Student: Which surface of S100 calcium binding protein A13 does this minibinder cover? Here are the sequences.

Target: MATEPLTELEAAIETVVTTFVTFAGQEGRKGSLNASEFKELVTKQLPHLLKDVSLDEKMRSLDVNQDSELRFHEYWRLIGELAKGLRKDKMAKKK

Starting binder: SPPVADMTPAQLKAEAEENADLAEEEAEKLSDKNKKSAKKFAKFIKKMAKKNDSSSTLEFLVNFSNILLAIVLPLAQ

Folding the sequences together gives this model.
């Protein structure tokens, strides 16, 4: 393990990953988010980006196999959607 | 652009590569360490997009490319 600090880019990516790890498995299976864990993650870590979003509907749309659990790949999809929206907002505001 | 779930594999490849190319372009404005990291991730995304035809893998790469841009763009200011 390297002793030098992560770059800002690496630290940002690490934060995305560790956020999932922190909330997944608190109440049940490690490696996935149940509905309660997902809502807690959003409420505590993404309150502004998902402010007016129905979390039940959002979870349902992300949950590919409909087992009421979000795996890392499904969480990654949420983050990618949010990132795409942030990119569009920044481009609109700069013009 | 359409939702990722509605894209064909060809569209997913193009989207991932276009976003990675933009990230590389914007990375030129970053510090040397952040520039190296951003280019490494962008090259990885493009390499994997070229060699994979699975929609699930390509969707992952498109989402990765959007996350990379969301980090790189603020740092490039």
């Amino acid at each position: 393990m390297a002793t030098e600090p992560l770059t800002e880019l690496e630290a940002a990516i690490e934060t995305v990953v560790t956020t999932f790890v922190t909330f997944a498995g608190q109440e049940g299976r490690k490696g996935s988010l149940n509905a309660s864990e997902f809502k807690e993650l959003v409420t505590k870590q993404l309150p502004h980006l998902l402010k007016d979003v129905s979390l039940d509907e959002k979870m349902r749309s992300l949950d590919v196999n409909q087992d009421s659990e979000l795996r890392f790949h499904e969480y990654w999809r949420l983050i990618g959607e949010l990132a795409k929206g942030l990119r569009k907002d920044k481009m609109a505001k700069k013009k | 652009s359409p939702p990722v779930a509605d894209m064909t594999p060809a569209q997913l490849k193009a989207e991932a590569e276009e976003n990675a190319d933009l990230a590389e372009e914007e990375a030129e404005k970053l510090s040397d360490k952040n520039k190296k990291s951003a280019k490494k991730f962008a090259k990885f995304i493009k390499k994997m997009a070229k060699k994979n035809d699975s929609s699930s893998t390509l969707e992952f790469l498109v989402n990765f490319s959007n996350i990379l841009l969301a980090i790189v763009l603020p740092l490039a200011q």

Tutor: It covers the beginning of the target's first helix and much of its last, where hydrophobic side chains lie among charged ones. Every structure and outcome here is predicted, and none is measured.

Student: Give me a call on the first trial, Leu68 to Glu in the binder's third helix: keep, cut, or indifferent?

Tutor: Cut; predicted binding worsens sharply. Leu68 rests against the target's Leu9, and with glutamate no reliable complex emerges. A charge is probably costly beside that hydrophobic side chain.

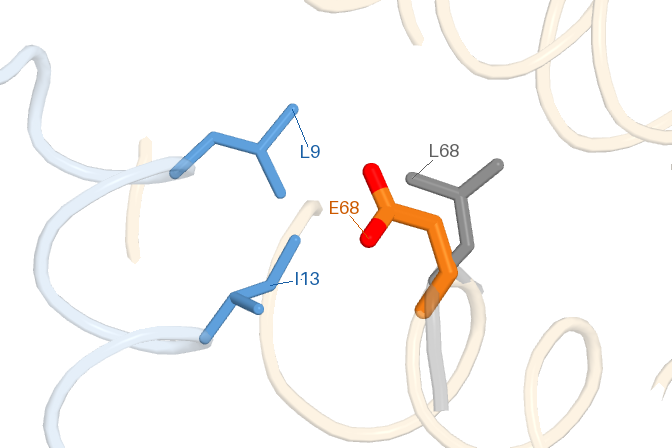
Leu68 to Glu overlaid on the earlier pose, with the old side chain gray, the new one orange, and target Leu9 and Ile13 blue. Dashes in these pictures mark polar contacts in a single prediction; some don't hold up in repeat predictions, and the text doesn't count them.

Student: What is the expected affinity change for Asn63 to Gly, in the same helix?

Tutor: A large decrease. Asn63 lies over the target's Gly80, and without its side chain the binder's placement becomes uncertain. Glycine facing glycine may leave a gap, and it also tends to loosen helices.

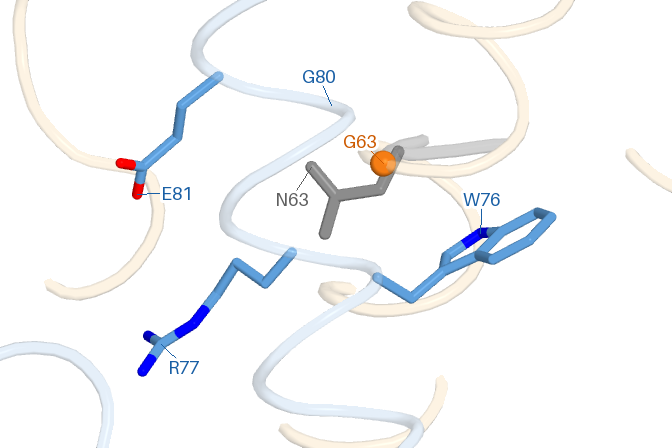
Asn63 to Gly, with target Trp76, Arg77, Gly80 and Glu81.

Student: Would Phe60 to Ile, a turn earlier, be a step backward?

Tutor: Yes, modelled binding is far worse. Phe60 presses against the target's Trp76 and hydrogen-bonds to it through the backbone. The variant finds no convincing fit, perhaps because isoleucine cannot replace a broad aromatic face.

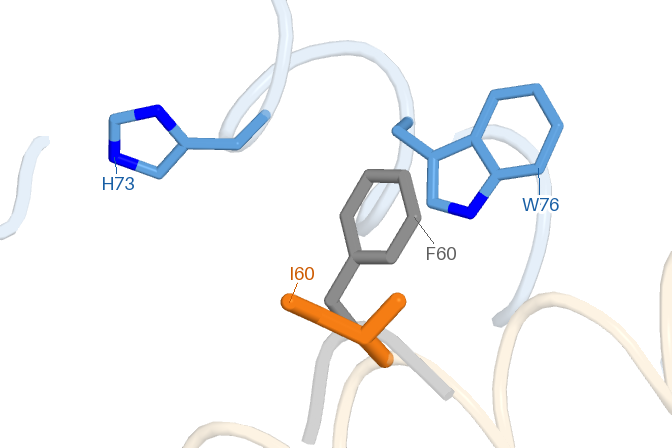
Phe60 to Ile, with target His73 and Trp76.

Student: Would Ser1 to Trp, in the opening loop, make the binder better?

Tutor: Probably not; the prediction is worse. Serine hydrogen-bonds to the target's Lys84, whereas tryptophan leans on Lys84 and Lys88. The added packing apparently fails to repay the lost polar contact.

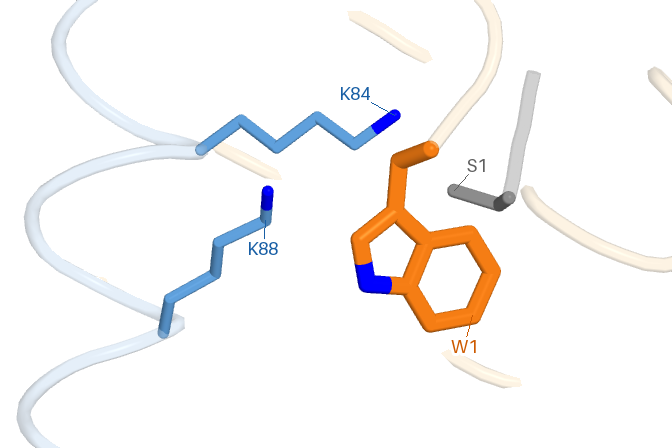
Ser1 to Trp, with target Lys84 and Lys88.

Student: Keep or cut Leu73 to Met, late in the third helix?

Tutor: Cut; computed binding worsens. Leucine lies along the target's Arg87, while methionine only grazes the target's Met91. The more flexible side chain seems poorer at covering arginine's hydrocarbon stem.

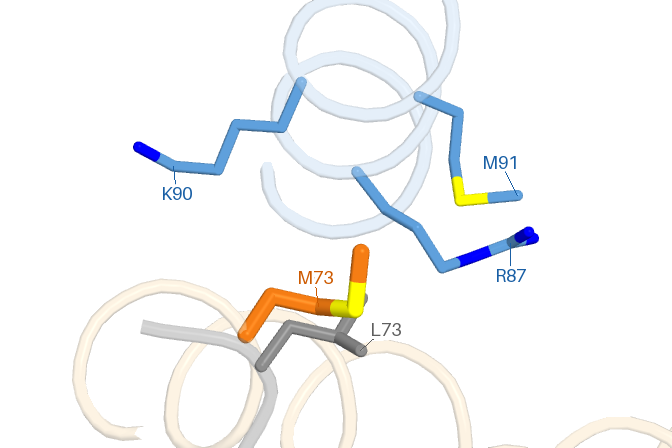
Leu73 to Met, with target Arg87, Lys90 and Met91.

Student: How is affinity expected to change with Ala38 to Met, in the second helix?

Tutor: It is predicted to fall. Alanine just reaches the target's Leu9, and methionine settles against it more fully. That looks favorable, so the contacts do not explain the loss.

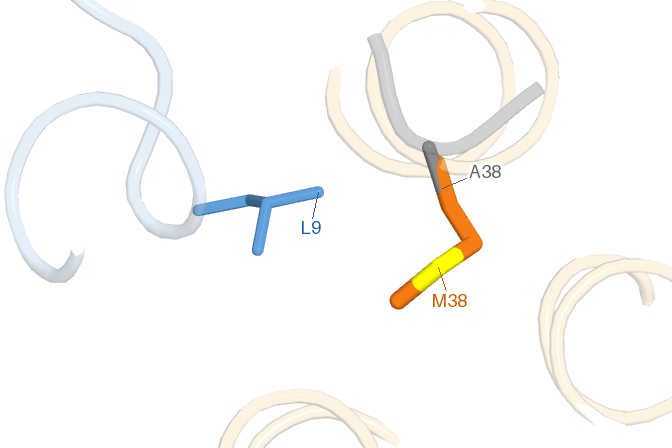
Ala38 to Met, with target Leu9.

Student: Is Ile67 to Phe, midway along the third helix, a step backward?

Tutor: Yes, a large one in predicted binding. Ile67 nestles among the target's Trp76, Ile79, Gly80 and Ala83. Phenylalanine leaves no dependable bound arrangement, suggesting that its ring is too bulky for this hollow.

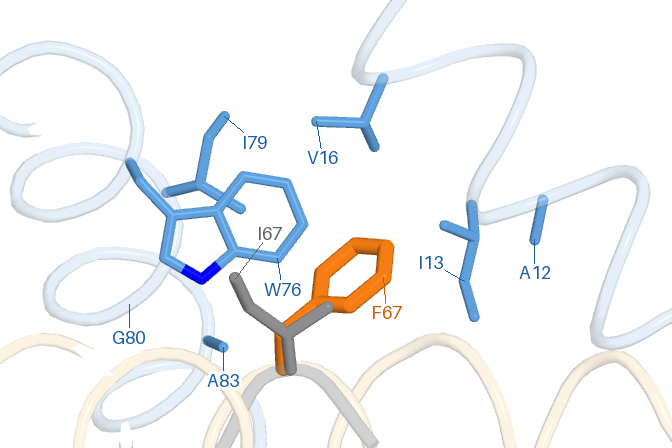
Ile67 to Phe, with target residues including Trp76, Ile79, Gly80 and Ala83.

Student: Would Lys33 to Tyr, in the second helix, improve the binder?

Tutor: Probably not; it looks worse in the model. Lysine brushes the target's Thr7, while tyrosine rests on it and hydrogen-bonds to the backbone of the target's Pro5. These added contacts leave the decline unexplained.

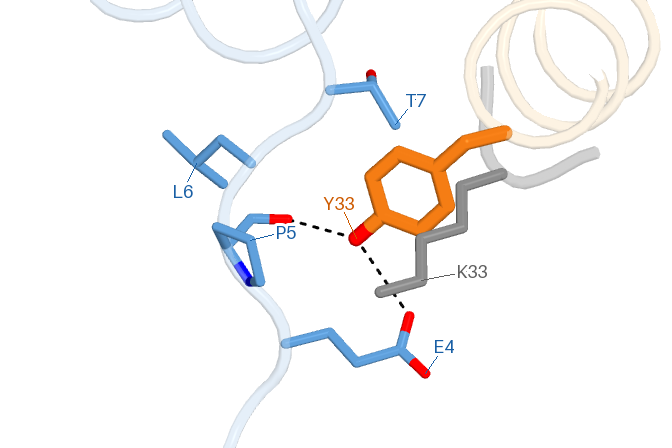
Lys33 to Tyr, with target Glu4, Pro5, Leu6 and Thr7.

Student: What is your call on its neighbor, Asn34 to Tyr?

Tutor: Cut; predicted binding is much worse. Asn34 hydrogen-bonds to both the backbone and side chain of the target's Glu8. With tyrosine the docking is uncertain, plausibly because a long ring cannot reproduce the small amide's geometry.

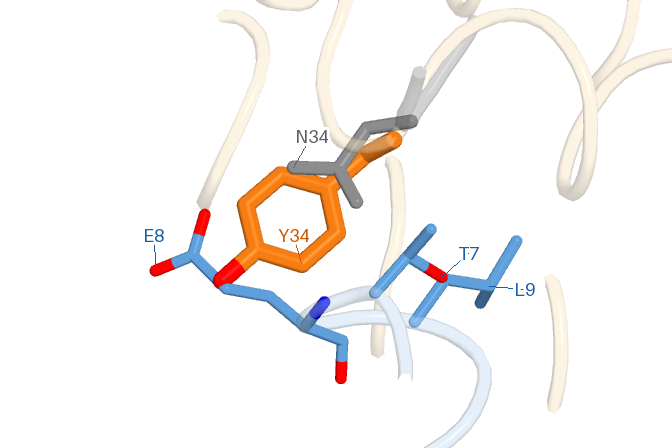
Asn34 to Tyr overlaid on the earlier pose, with target Thr7, Glu8 and Leu9.

Student: What affinity change is expected from Glu15 to Gln, in the binder's first helix?

Tutor: A steep decrease. Glu15 only skims the target's Lys84, yet glutamine yields no trustworthy complex. Lost charge attraction may contribute, but so light a contact hardly explains the size of the drop.

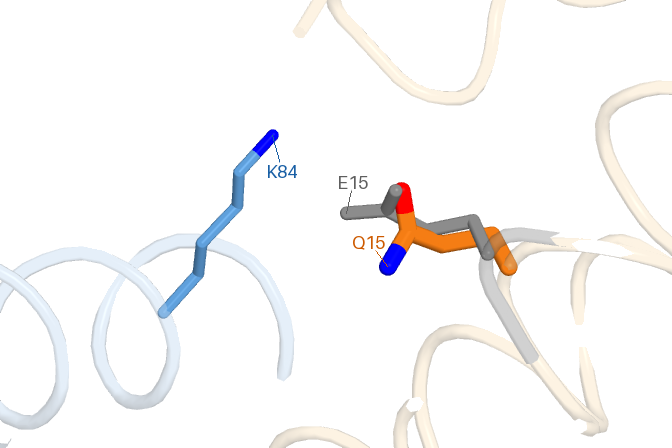
Glu15 to Gln, with target Lys84.

Student: Would Asn66 to Ala, in the third helix, set the binder back?

Tutor: Yes, computed binding worsens greatly. Asn66 sits against the target's Lys84, and the alanine variant has no clear placement. A methyl group may be too short and nonpolar for this charged stretch.

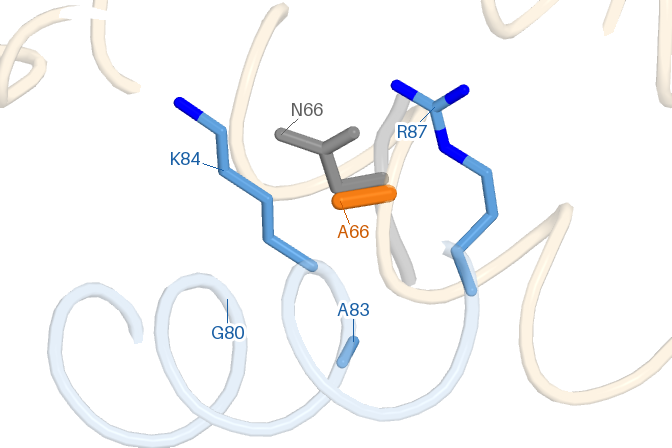
Asn66 to Ala, with target Gly80, Ala83, Lys84 and Arg87.

Student: Would Ser56 to Met, early in that helix, make the binder better?

Tutor: Probably, yes; predicted binding improves, and this variant becomes the current lead. Neither residue keeps a consistent contact with the target, so the contacts give no explanation. Methionine's greater preference for helices is one possibility.

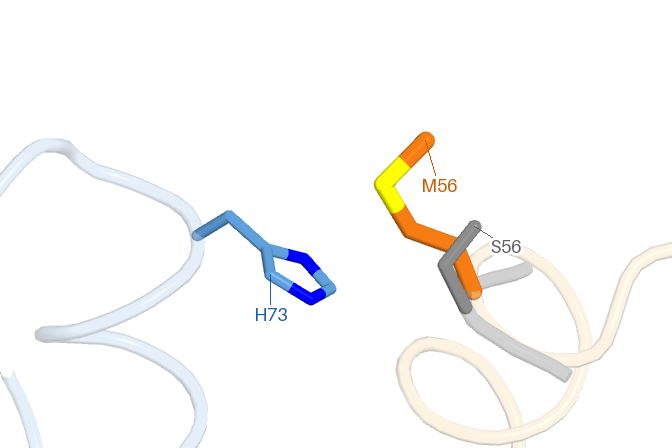
Ser56 to Met, with target His73.

Student: Keep or cut Ala70 to Val, farther along the helix?

Tutor: Cut; modelled binding falls far below the current lead's. Alanine fits against the target's Ala83, and valine also reaches the target's Leu86. Its branched side chain may crowd a place where the helices approach closely.

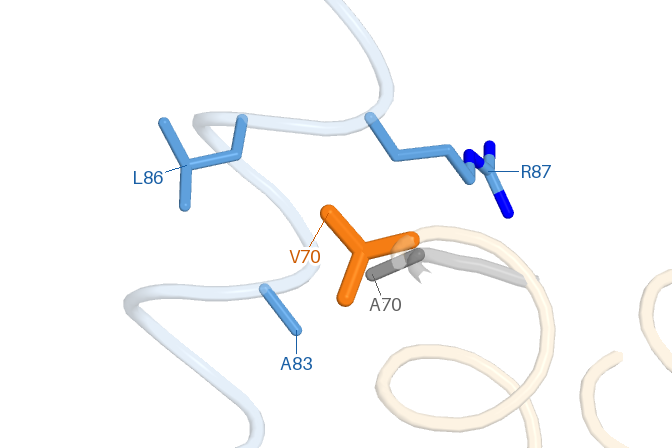
Ala70 to Val, with target Ala83, Leu86 and Arg87.

Student: What is the expected affinity change for Leu73 to Lys?

Tutor: A large decrease. In the current lead, Leu73 covers the target's Arg87 and Met91, while lysine leaves the complex unresolved. It probably sacrifices hydrophobic packing and brings a positive charge to an already positive patch.

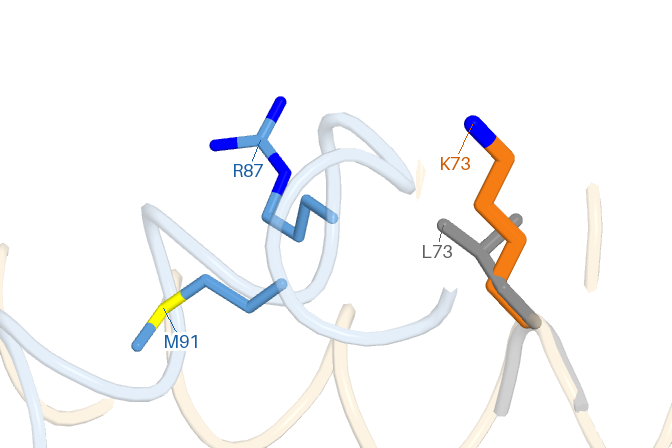
Leu73 to Lys, with target Arg87 and Met91.

Student: Would Ile67 to Trp be a step backward?

Tutor: Yes, predicted binding drops sharply. Isoleucine's fit among the target's Trp76, Ile79, Gly80 and Ala83 gives way to uncertain docking. As with phenylalanine, the likely trouble is too little room for a ring.

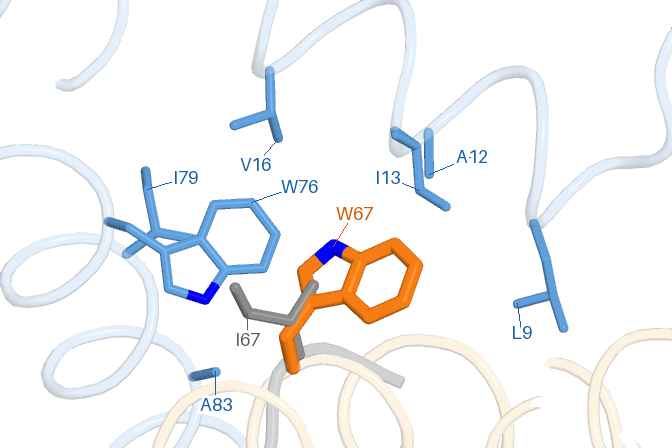
Ile67 to Trp, with target residues including Leu9, Trp76, Ile79 and Ala83.

Student: Would Pro74 to His, near the end of the third helix, improve things?

Tutor: Probably, yes; computed binding improves, so His74 joins Met56 in the current lead. Proline rests on the target's Lys90, which histidine only brushes. Elsewhere, binder Glu26 gains a salt bridge to target Lys94, and target Leu9 gains a backbone hydrogen bond with Asn34 and packing from Leu75. Binder Ser37 loses its packing against target Thr7. Removing proline may let the helix settle more favorably.

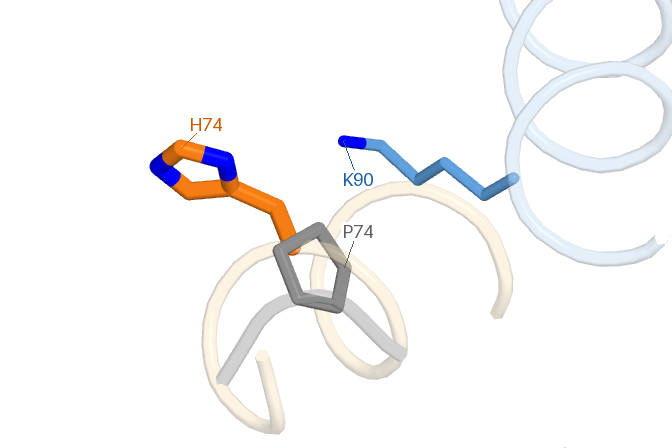
Pro74 to His, with target Lys90.

Student: Give me a call on His74 to Ser: keep, cut, or indifferent?

Tutor: Indifferent; predicted binding is about flat, and histidine stays. Both residues graze the target's Lys90, and binder Ser37 regains its packing against target Thr7. This suggests that the earlier gain owes more to losing proline than to adding histidine.

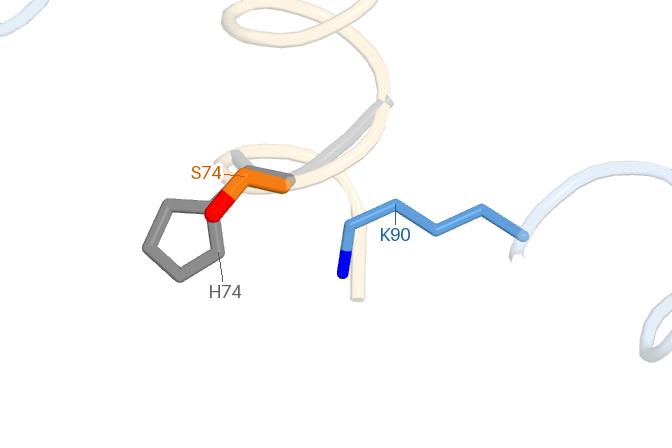
His74 to Ser, with target Lys90.

Student: What is expected of affinity with Ala70 to Gln?

Tutor: A decrease. Glutamine keeps the contact with target Ala83 and adds target Leu86, but the binder's Ile67 parts from Ala83, its Leu73 from target Lys90, and its Glu26 from target Lys94. Like valine, it may wedge the helices apart.

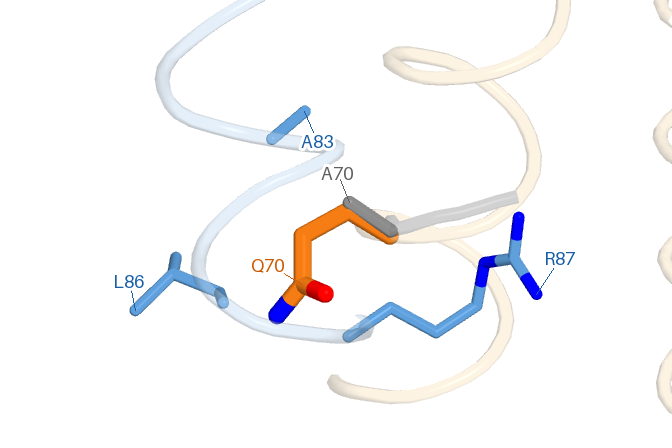
Ala70 to Gln, with target Ala83, Leu86 and Arg87.

Student: Would Ala38 to Gly be a step backward?

Tutor: No, the prediction is more like standing still, and alanine stays. Either residue makes only glancing contact with the target's Leu9. The target's Lys94 loses both its salt bridge with binder Glu26 and its closeness to the like-charged binder Lys29, changes that may offset each other.

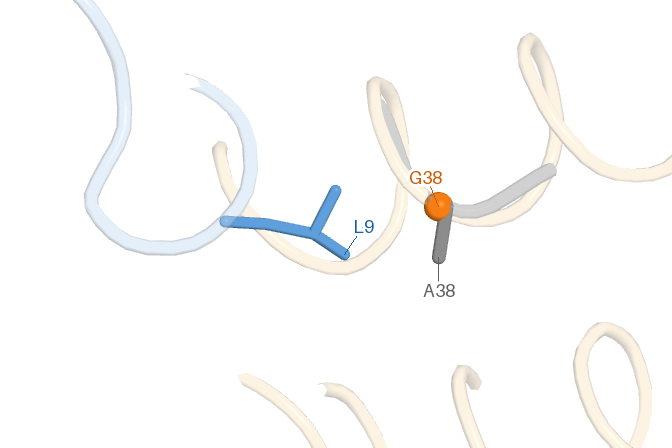
Ala38 to Gly, with target Leu9.

Student: Which design is best overall?

Tutor: The one carrying the substitutions Ser56 to Met and Pro74 to His. Its predicted binding is far better than the starting design's, and its interface is modelled with confidence.

Final binder: SPPVADMTPAQLKAEAEENADLAEEEAEKLSDKNKKSAKKFAKFIKKMAKKNDSSMTLEFLVNFSNILLAIVLHLAQ

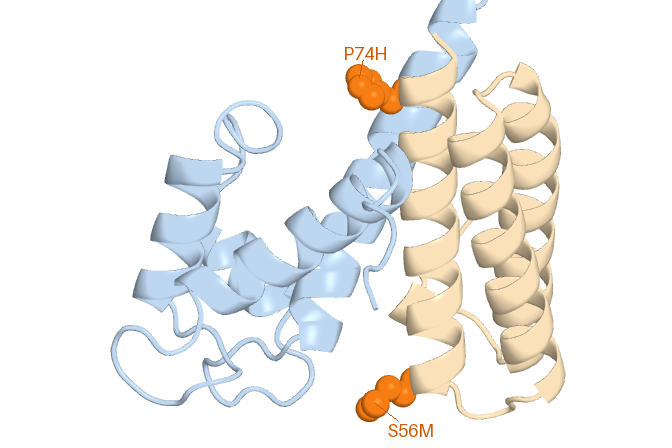
The final complex, with the target pale blue, the binder pale orange, and the substituted Met56 and His74 side chains as orange spheres.

Student: So what does this target want from a binder?

Tutor: The predictions favor a closely fitted hydrophobic center. That means aromatic Phe60 against the target's Trp76, aliphatic Ile67 in the adjoining hollow, and Leu68 on the target's Leu9. The binder's Phe41, Phe64 and Ile71 extend this packing, though no trial tests them. Binder position 70 does best with small alanine, and 73 with leucine along the target's Arg87 and Met91.

Around that center they favor keeping the binder's polar residues: Asn34 bonding to target Glu8, Asn63 over target Gly80, and Ser1, Glu15 and Asn66 near target Lys84. They also favor methionine at binder position 56, and histidine or serine over proline at 74, although these make little direct contact.

They argue against charges at binder positions 68 and 73, large rings at 34 and 67, and extra bulk at 70. Added contact alone is a poor guide, since larger residues at 1, 33, 38 and 70 all touch more of the target yet are predicted to bind worse.